A surface that mixes nonpolar side chains with exposed backbone and charged groups poses a chemical problem: a binder must cover the greasy parts without leaving polar atoms buried and unpaired. Here that surface belongs to a bacterial PemK/MazF family toxin from a type II toxin-antitoxin system, and the binder is a nanobody. Every structure and every verdict on binding below is computed, not measured.

Target sequence: MIQPGEIYMADFGLAGPHPVIVVSREELNRGRYALVVVCTSARFAVRRKLSNCVAQCENILSLDQSQIDLVVGPIGRLDEESLRQVIKAIGYVIKSNCTPL

Starting nanobody: QVQLVESGGGLVQAGDSLTLSCAASGRIFSINNIGWFRQHPGKEREFVASILWSDGERYYADSVKGRFTISRDDVKNMVYLQMNSLKPEDTAVYYCAALVLVFYGHYFALPFYWGQGTQVTVSS

Computed backbone of the complex, before any changes:
């Protein structure tokens, strides 16, 4: 069972495998899908920060758990404080109408 | 910025041991996880091992459990991969990788960084 805060490799087909962080509650993770944040390359993330917006809104998606490498299992985890702050930031972003700024 | 520099790769025989090192510098306080991936010829990079920076929790791919050990030196900001009982299928370019979590006001970024890679070749 995947848990909030765990980091997994996920298969994105032609885009290849990427690390994802599970942010959905355990109750939702019992279903077919999970909400994840996709980790991006440092160069791309820095460019976005410098040019426009620090939000990673496009990195949040509903992922079919069949795409998550459960055989390998978790490759890392956010600590509780970091996960809480990430969840708070997601809540702030999604309370806006369309875009955060 | 986080910079990662690997060392310790080389040519060894099956059954040998080898230690890889990764020196981390820059904004190291933002590192959440750091560890190793490897890339076999013609394949995608695959996870090998990682360590959670805050409490030292360790993660391993099943193919290396019991043979590889990840460790860290917080003072020197070094991460090590001790590779024992090496097999020809361990032949790959090994990359140090770090997942960074950065907060900016109400937002966050989750970039990850790669080192340049170090070749490990295990002959029979």
């Amino acid at each position: 069972m995947i848990q909030p805060g765990e980091i997994y490799m996920a298969d994105f087909g032609l885009a290849g495998p990427h690390p994802v962080i599970v942010v959905s509650r355990e109750e939702l993770n019992r279903g077919r899908y999970a909400l994840v944040v996709v980790c991006t390359s440092a160069r791309f993330a820095v460019r976005r920060k410098l040019s426009n917006c620090v939000a990673q809104c496009e990195n949040i998606l509903s992922l079919d758990q069949s795409q998550i490498d459960l055989v390998v299992g978790p490759i890392g985890r956010l600590d509780e404080e970091s996960l809480r702050q990430v969840i708070k930031a997601i809540g702030y972003v999604i309370k806006s109408n369309c875009t955060p700024l | 910025q986080v910079q990662l520099v690997e060392s310790g790769g080389g040519l060894v025989q099956a059954g040998d041991s080898l230690t890889l090192s990764c020196a981390a510098s820059g904004r190291i306080f933002s590192i959440n996880n750091i560890g190793w991936f490897r890339q076999h010829p013609g394949k995608e990079r695959e996870f090998v091992a990682s360590i959670l920076w805050s409490d030292g929790e360790r993660y391993y791919a099943d193919s290396v459990k019991g043979r590889f050990t990840i460790s860290r030196d917080d003072v020197k900001n070094m991460v090590y991969l001790q590779m024992n009982s090496l097999k020809p299928e361990d032949t790959a370019v090994y990359y140090c990788a770090a997942l960074v979590l950065v907060f900016y006001g109400h937002y966050f970024a989750l970039p990850f960084y790669w080192g340049q890679g170090t070749q490990v070749t295990v002959s029979s």

Numbering is sequential along each chain, with no antibody scheme. Swaps are always in the nanobody, and each variant is built on and compared with the running best.

## Variant 1: Positions 109 and 110

A109G/L110I alters CDR3, where Ala109 grazes the target's Gln56 and Leu110 packs against its Ile21, Val37 and Cys39. By the model, this variant is far less likely to bind. No reliable pose emerges. Glycine may loosen the loop, or isoleucine may fit poorly, but the two effects cannot be separated.

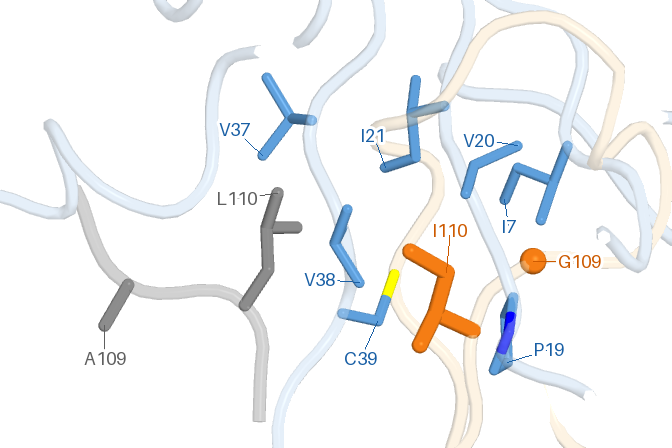
A109G/L110I laid onto the earlier pose near target Ile21, Val37 and Cys39, with old side chains gray, new ones orange and target residues blue. These views use one predicted model apiece and draw its polar contacts as dashes; only those that persist from model to model count as bonds in the text.

## Variant 2: Positions 54 and 104

S54I/Y104R replaces a CDR2 serine that brushes the target's Asp79 and a CDR3 tyrosine with no stable partner. Binding becomes much less likely in the model, which cannot place the nanobody with confidence. The sparse original contacts do not explain so large a loss.

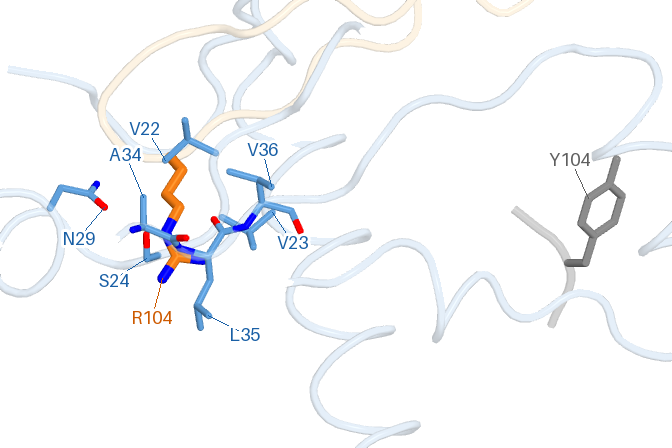
Y104R laid onto the earlier pose, with target Val22, Ser24 and Asn29.

## Variant 3: Positions 58 and 109

In R58T/A109S, the old Arg58 has no lasting target contact, and Ala109 lies lightly against the target's Gln56. The model rates this variant more likely to bind, and it becomes the running best. Thr58 also makes no lasting contact, while Ser109 skims the target's Ala55. Framework Phe47 gains target Val72, and the nanobody's Asn32 loses a backbone hydrogen bond to target Arg77. These small shifts leave the gain unexplained, and neither swap can be singled out.

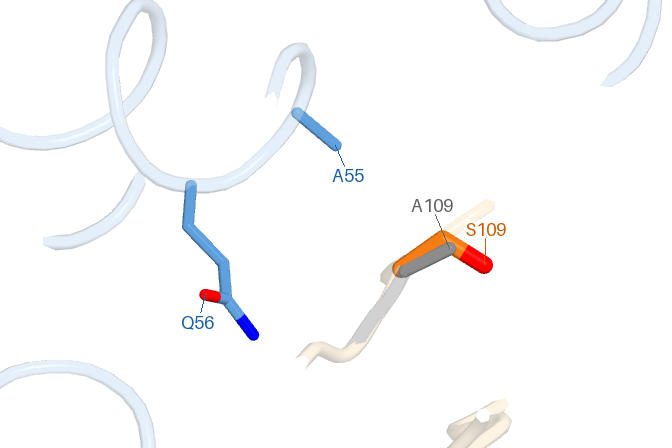
A109S beside target Ala55 and Gln56.

## Variant 4: Position 33

N33L removes a CDR1 asparagine that, in the running best, hydrogen-bonds to the backbone of the target's Arg77. The result is more likely to bind, by the model, and is carried forward. Leu33 rests lightly against target Ile7, Ile75 and Gly76. In CDR3, Leu101 moves from target Ser82 to Leu78, and Phe103 picks up Ser82. A nonpolar side chain probably suits these greasy surroundings well enough to outweigh the lost hydrogen bond.

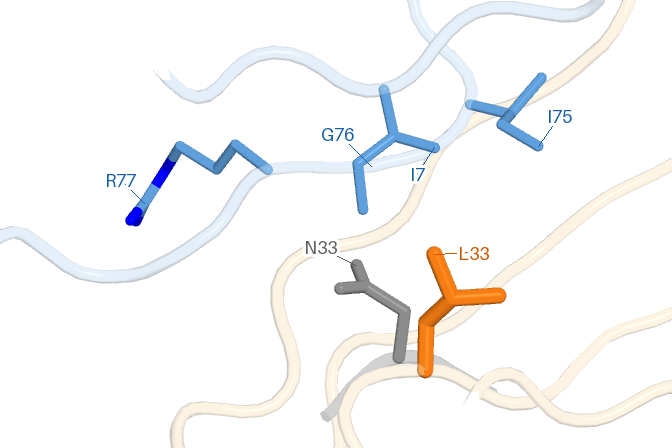
N33L among target Ile7, Ile75, Gly76 and Arg77.

## Variant 5: Positions 104 and 107

Y104D/Y107V replaces two CDR3 tyrosines. Tyr104 now hydrogen-bonds to the backbone of target Cys53, and Tyr107 packs against target Cys57, Tyr92 and Val93. The predicted chance of binding falls. Asp104 finds no steady partner, and Val107 only grazes target Gln56. Both shorter side chains give up contacts, so either could be responsible.

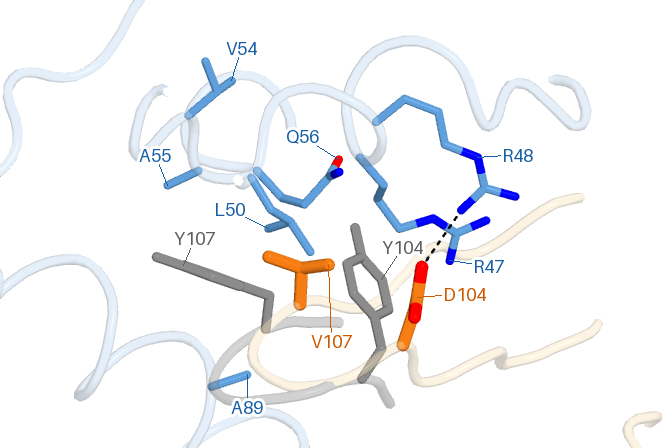
Y104D/Y107V with target Arg48, Ala55 and Gln56.

## Variant 6: Position 111

P111D exchanges a proline resting on the target's Ala42 for an acid. The variant is about as likely to bind, by the model, and is not kept. Asp111 hydrogen-bonds to target Thr40, and the nanobody's Ser109 meets target Gln56. The new polar contact may simply offset the lost packing.

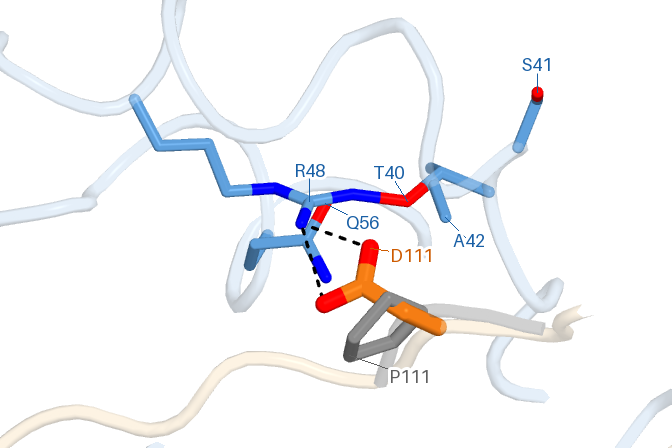
P111D near target Thr40, Ser41 and Ala42.

## Variant 7: Position 112

F112H changes a ring that packs on the target's Pro19, at a position whose backbone pairs with target Thr40 and Ala42. The model finds this variant less likely to bind. His112 keeps the backbone pairing, adds a hydrogen bond to the Thr40 backbone and packs on Thr40 and Ser41, but it leaves Pro19. Covering that proline with a larger, less polar ring seems to be worth more than the added bond.

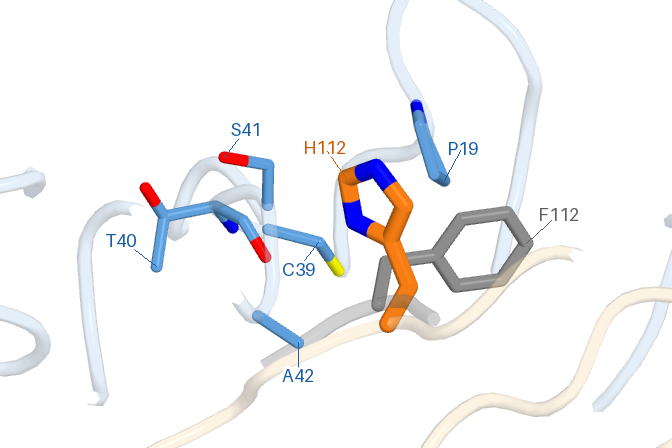
F112H with target Pro19, Thr40 and Ser41.

## Variant 8: Positions 103 and 108

F103I/F108L removes two aromatic rings. Phe103 lies on target Ser82, Gln85 and Val86, while Phe108 reaches target Val37, Gln56, Cys57, Val86, Ala89 and Ile90. Binding is predicted to be less likely. The pose shifts, with Ile103 retaining only Gln85 and Leu108 only Val86 and Ala89. The smaller side chains probably cover this helix less well, though their shares of the loss are unknown.

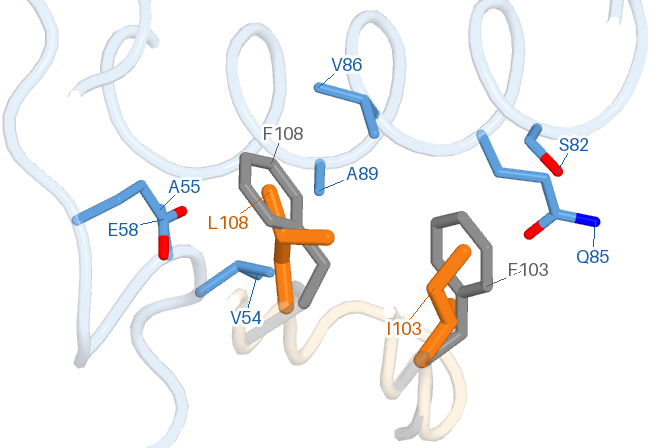
F103I/F108L against target Gln85, Val86 and Ala89.

## Variant 9: Positions 28 and 52

I28T/L52N makes two positions polar: Ile28, which has no steady target contact, and Leu52, which packs on target Gly76 and Arg77. The modelled likelihood of binding hardly moves, so the running best stands. Thr28 remains unengaged, and the nanobody's new Asn52 hydrogen-bonds to the Arg77 backbone, apparently an even trade for the packing.

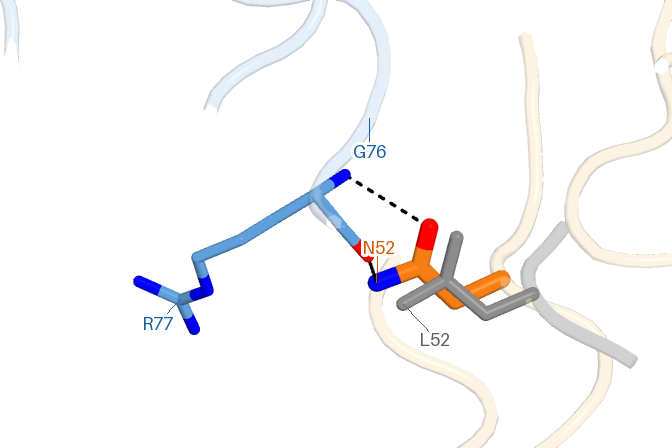
L52N beside target Gly76 and Arg77.

## Variant 10: Position 112

F112Y adds a hydroxyl to the ring that covers the target's Pro19. By the model, the variant is no more or less likely to bind, and it is set aside. Tyr112 keeps Pro19 and the backbone pairing, hydrogen-bonds to target His18, and touches Cys39, Thr40 and Ser41. Unlike histidine, tyrosine preserves the proline contact, which may be why it is tolerated. The extra contacts bring no clear gain.

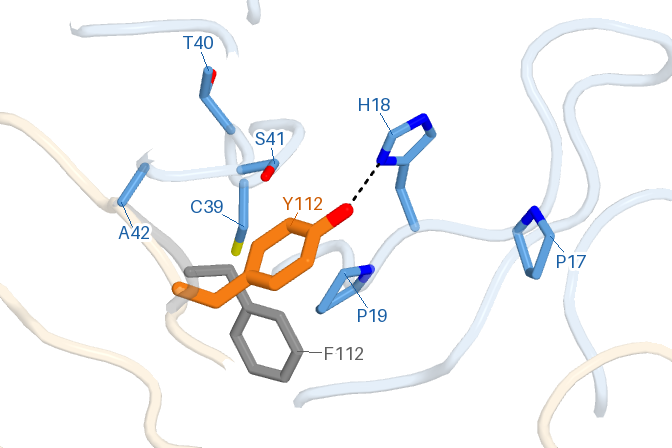
F112Y with target His18, Pro19 and Thr40.

## Variant 11: Positions 50 and 106

In S50K/H106F, the old Ser50 hydrogen-bonds to the backbone of target Ile75, and His106 leans on target Tyr92. This pair is far less likely to bind, according to the model. No trustworthy pose results. A long, charged lysine may not fit where serine meets the target strand, but Phe106 cannot be ruled out.

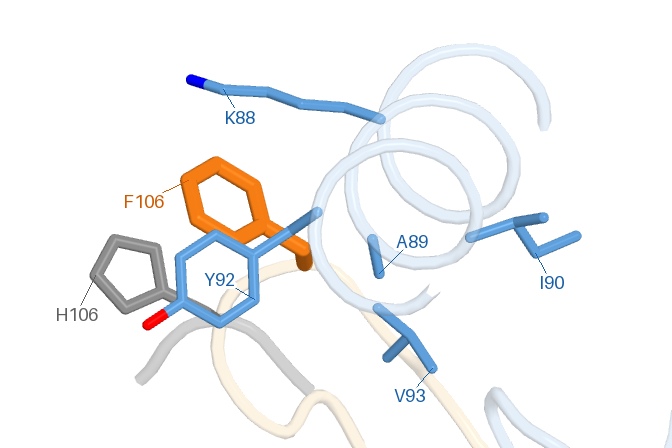
H106F laid onto the earlier pose, near target Ala89, Tyr92 and Val93.

## Variant 12: Positions 107 and 108

Y107F/F108T alters Tyr107, on target Cys57, Tyr92 and Val93, and Phe108, on the patch around target Val37, Val86 and Ile90. The model puts the chance of binding lower. Phe107 holds Tyr92 and Val93 and adds target Asn52 and Cys53. Thr108 makes a backbone hydrogen bond to target Gln56 but packs only on Ala89, so the vacated nonpolar patch is the likelier cause.

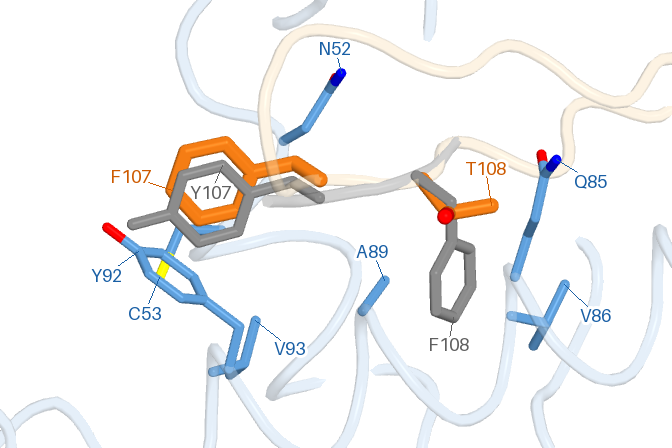
Y107F/F108T with target Ala89, Tyr92 and Val93.

## Variant 13: Positions 59 and 108

Y59F/F108L trims Tyr59, which lies along target Pro74, Ile75 and Gly76, and replaces the Phe108 ring between target Val37 and the helix. The variant comes out less likely to bind in the model. Phe59 keeps the same partners, whereas Leu108 holds only target Val86, which the nanobody's Leu101 and Phe103 both lose. This suggests that the ring at 108 also supports its neighbours' packing.

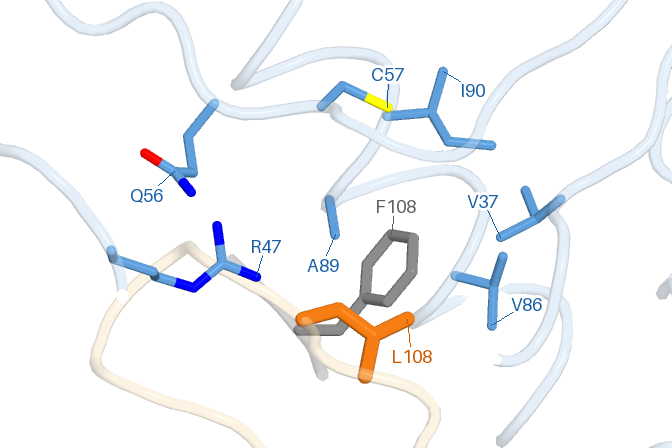
F108L among target Val37, Val86, Ala89 and Ile90.

## Variant 14: Positions 55 and 108

D55Y/F108Y replaces Asp55, which forms a salt bridge with target Arg77, and adds a hydroxyl to Phe108 in its nonpolar patch. Predicted binding is about as likely as before, and neither swap is kept. Tyr55 packs against and hydrogen-bonds to target Asp79. Tyr108 retains target Gln56, Val86 and Ala89 but loses Val37, Cys57 and Ile90. Keeping a ring may be enough here, unless the two swaps offset each other.

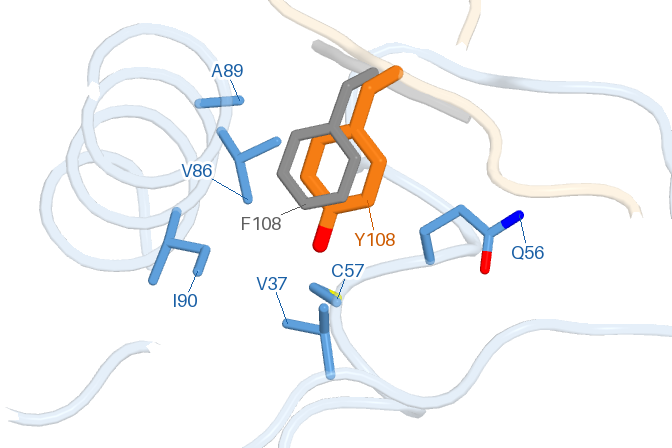
F108Y with target Gln56, Val86 and Ala89.

## Variant 15: Position 107

Y107T takes away the ring that touches target Cys57, Tyr92 and Val93. The model sees essentially the same chance of binding, leaving the running best in place. Thr107 packs only on target Gln56. The tyrosine's contacts therefore look dispensable, which hints that Asp104, or valine specifically, caused the loss in variant 5.

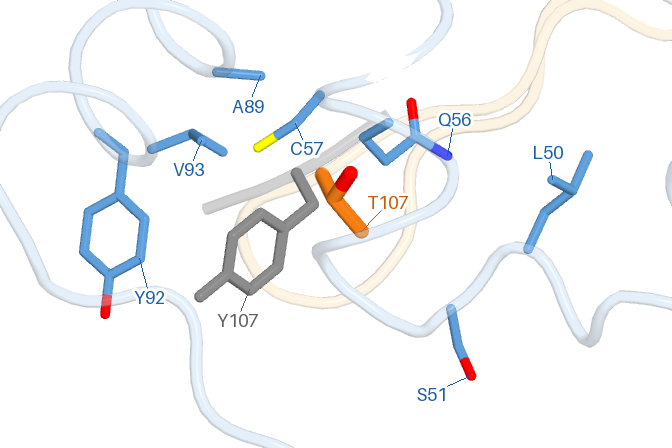
Y107T with target Gln56, Tyr92 and Val93.

## Variant 16: Positions 59 and 99

Y59F/L99I changes Tyr59, on target Pro74, Ile75 and Gly76, and Leu99, on target Ile7 and Cys39. The variant is roughly as likely to bind, by the model, and is not adopted. Phe59 preserves its contacts, and Ile99 trades Ile7 for target Pro19. The hydroxyl at 59 seems unnecessary, which points to Leu108 as the problem in variant 13.

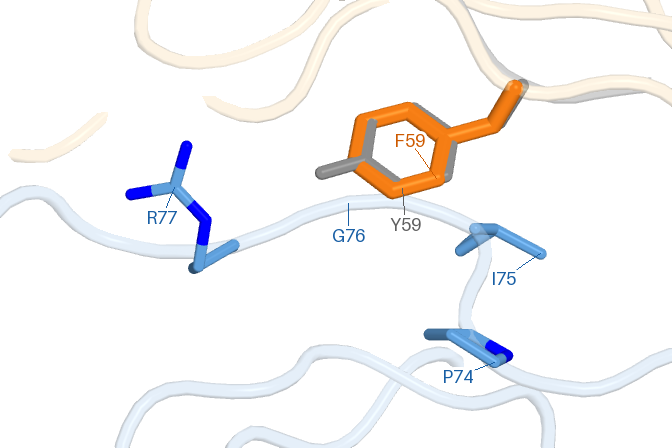
Y59F along target Pro74, Ile75 and Gly76.

## Variant 17: Positions 108 and 110

F108I/L110H replaces the ring at the target helix along with Leu110, which packs on target Ile21, Val37 and Cys39 and hydrogen-bonds through its backbone to Thr40 and Gln56. Binding becomes less likely in the model. Ile108 packs only on target Val86 and Ala89, with a backbone bond to Glu58. His110 touches target Val37 and Cys57 and bonds to the Val38 and Cys57 backbone, but loses the Thr40 pairing. The new polar contacts apparently fail to repay the lost nonpolar cover.

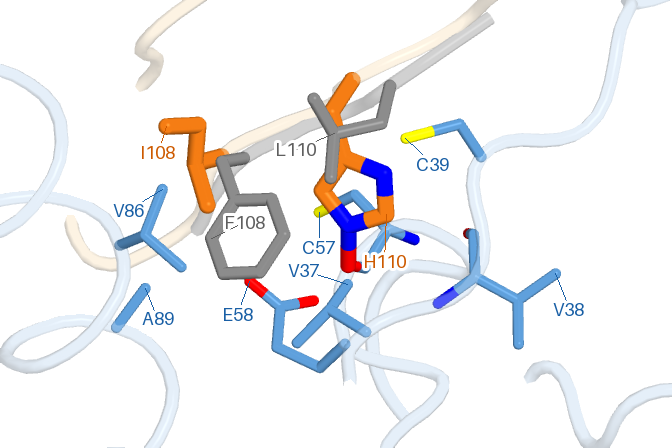
F108I/L110H with target Val37, Cys57, Val86 and Ala89.

## Variant 18: Positions 110 and 111

L110V/P111D shortens the leucine on target Ile21, Val37 and Cys39 and replaces the proline on target Ala42. By the model, this variant is more likely to bind, and it becomes the running best. Val110 keeps Cys39 and the Thr40 backbone pairing, while Asp111 skims Thr40 and Ser41. The nanobody's Phe112 and Tyr113 let go of Ala42, but Tyr107 gains target Asn52 and Gln56, and Phe108 gains a backbone bond to Gln56. Since P111D alone changes little, valine or the combination probably lets the loop settle better.

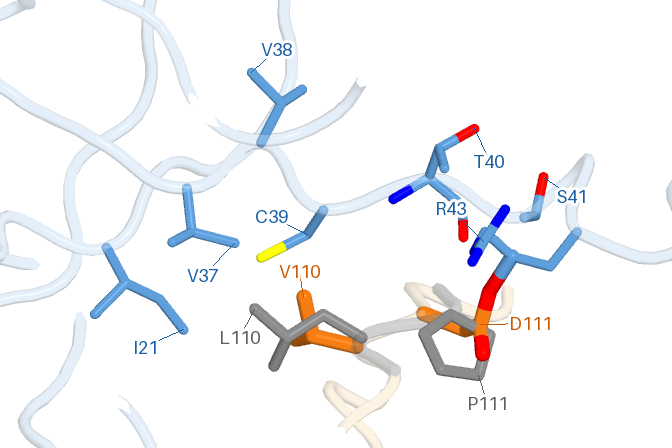
L110V/P111D near target Cys39, Thr40 and Ser41.

## Variant 19: Positions 101 and 110

L101Y/V110T adds hydroxyl-bearing side chains in place of Leu101, on target Leu78 and Val86, and Val110, on target Cys39. The model makes this variant far less likely to bind. Tyr101 keeps only Leu78. Thr110 loses the Thr40 pairing and merely brushes the surface, and the nanobody's Tyr104 and Tyr107 lose target Asn52. Threonine is shaped like valine, so its polarity is a suspect, as is tyrosine's bulk.

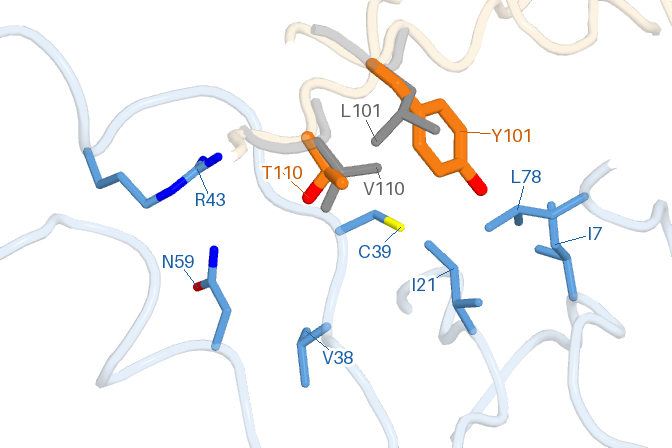
L101Y/V110T with target Ile21, Cys39 and Leu78.

## What this target wants

The overall best is variant 18, which carries N33L/R58T/A109S/L110V/P111D. By the model, it is far more likely to bind than the starting nanobody, and its interface is predicted with confidence.

Final nanobody: QVQLVESGGGLVQAGDSLTLSCAASGRIFSINLIGWFRQHPGKEREFVASILWSDGETYYADSVKGRFTISRDDVKNMVYLQMNSLKPEDTAVYYCAALVLVFYGHYFSVDFYWGQGTQVTVSS

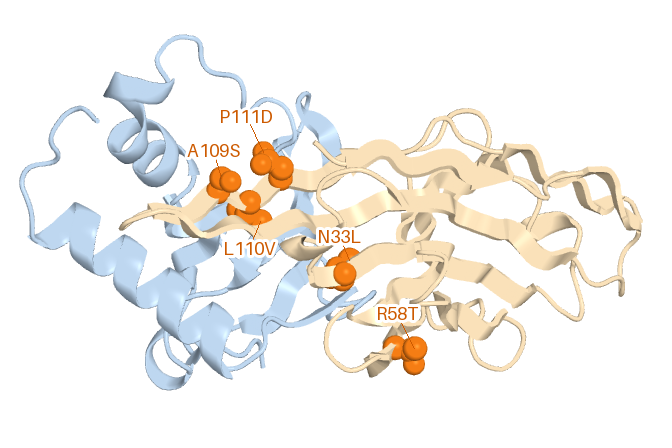
The whole final complex, with the target pale blue, the nanobody pale orange and side chains that differ from the start as orange spheres.

The predictions favor a largely nonpolar CDR3. Position 108 appears to need an aromatic ring against the target helix bearing Val86, Ala89 and Ile90, flanked by the nanobody's Leu101 and Phe103. Position 112 suits phenylalanine or tyrosine over target Pro19. At 110, valine does best, in company with Asp111, packing on target Cys39 while its backbone pairs with Thr40.

Along the target strand from Ile75 to Arg77, leucine is favored over asparagine at nanobody position 33. The best design also keeps a small hydrogen-bonding Ser50, a ring at 59 and a salt bridge from Glu57 to Arg77. Nanobody positions 28, 52, 55, 107 and 111 look more forgiving.

The predictions argue against histidine at 112 and, on evidence from paired swaps only, against nonaromatic residues at 108, polar ones at 110, and charges at 50 or 104. Above all, they disfavor giving up nonpolar cover on CDR3's main patches in exchange for a hydrogen bond.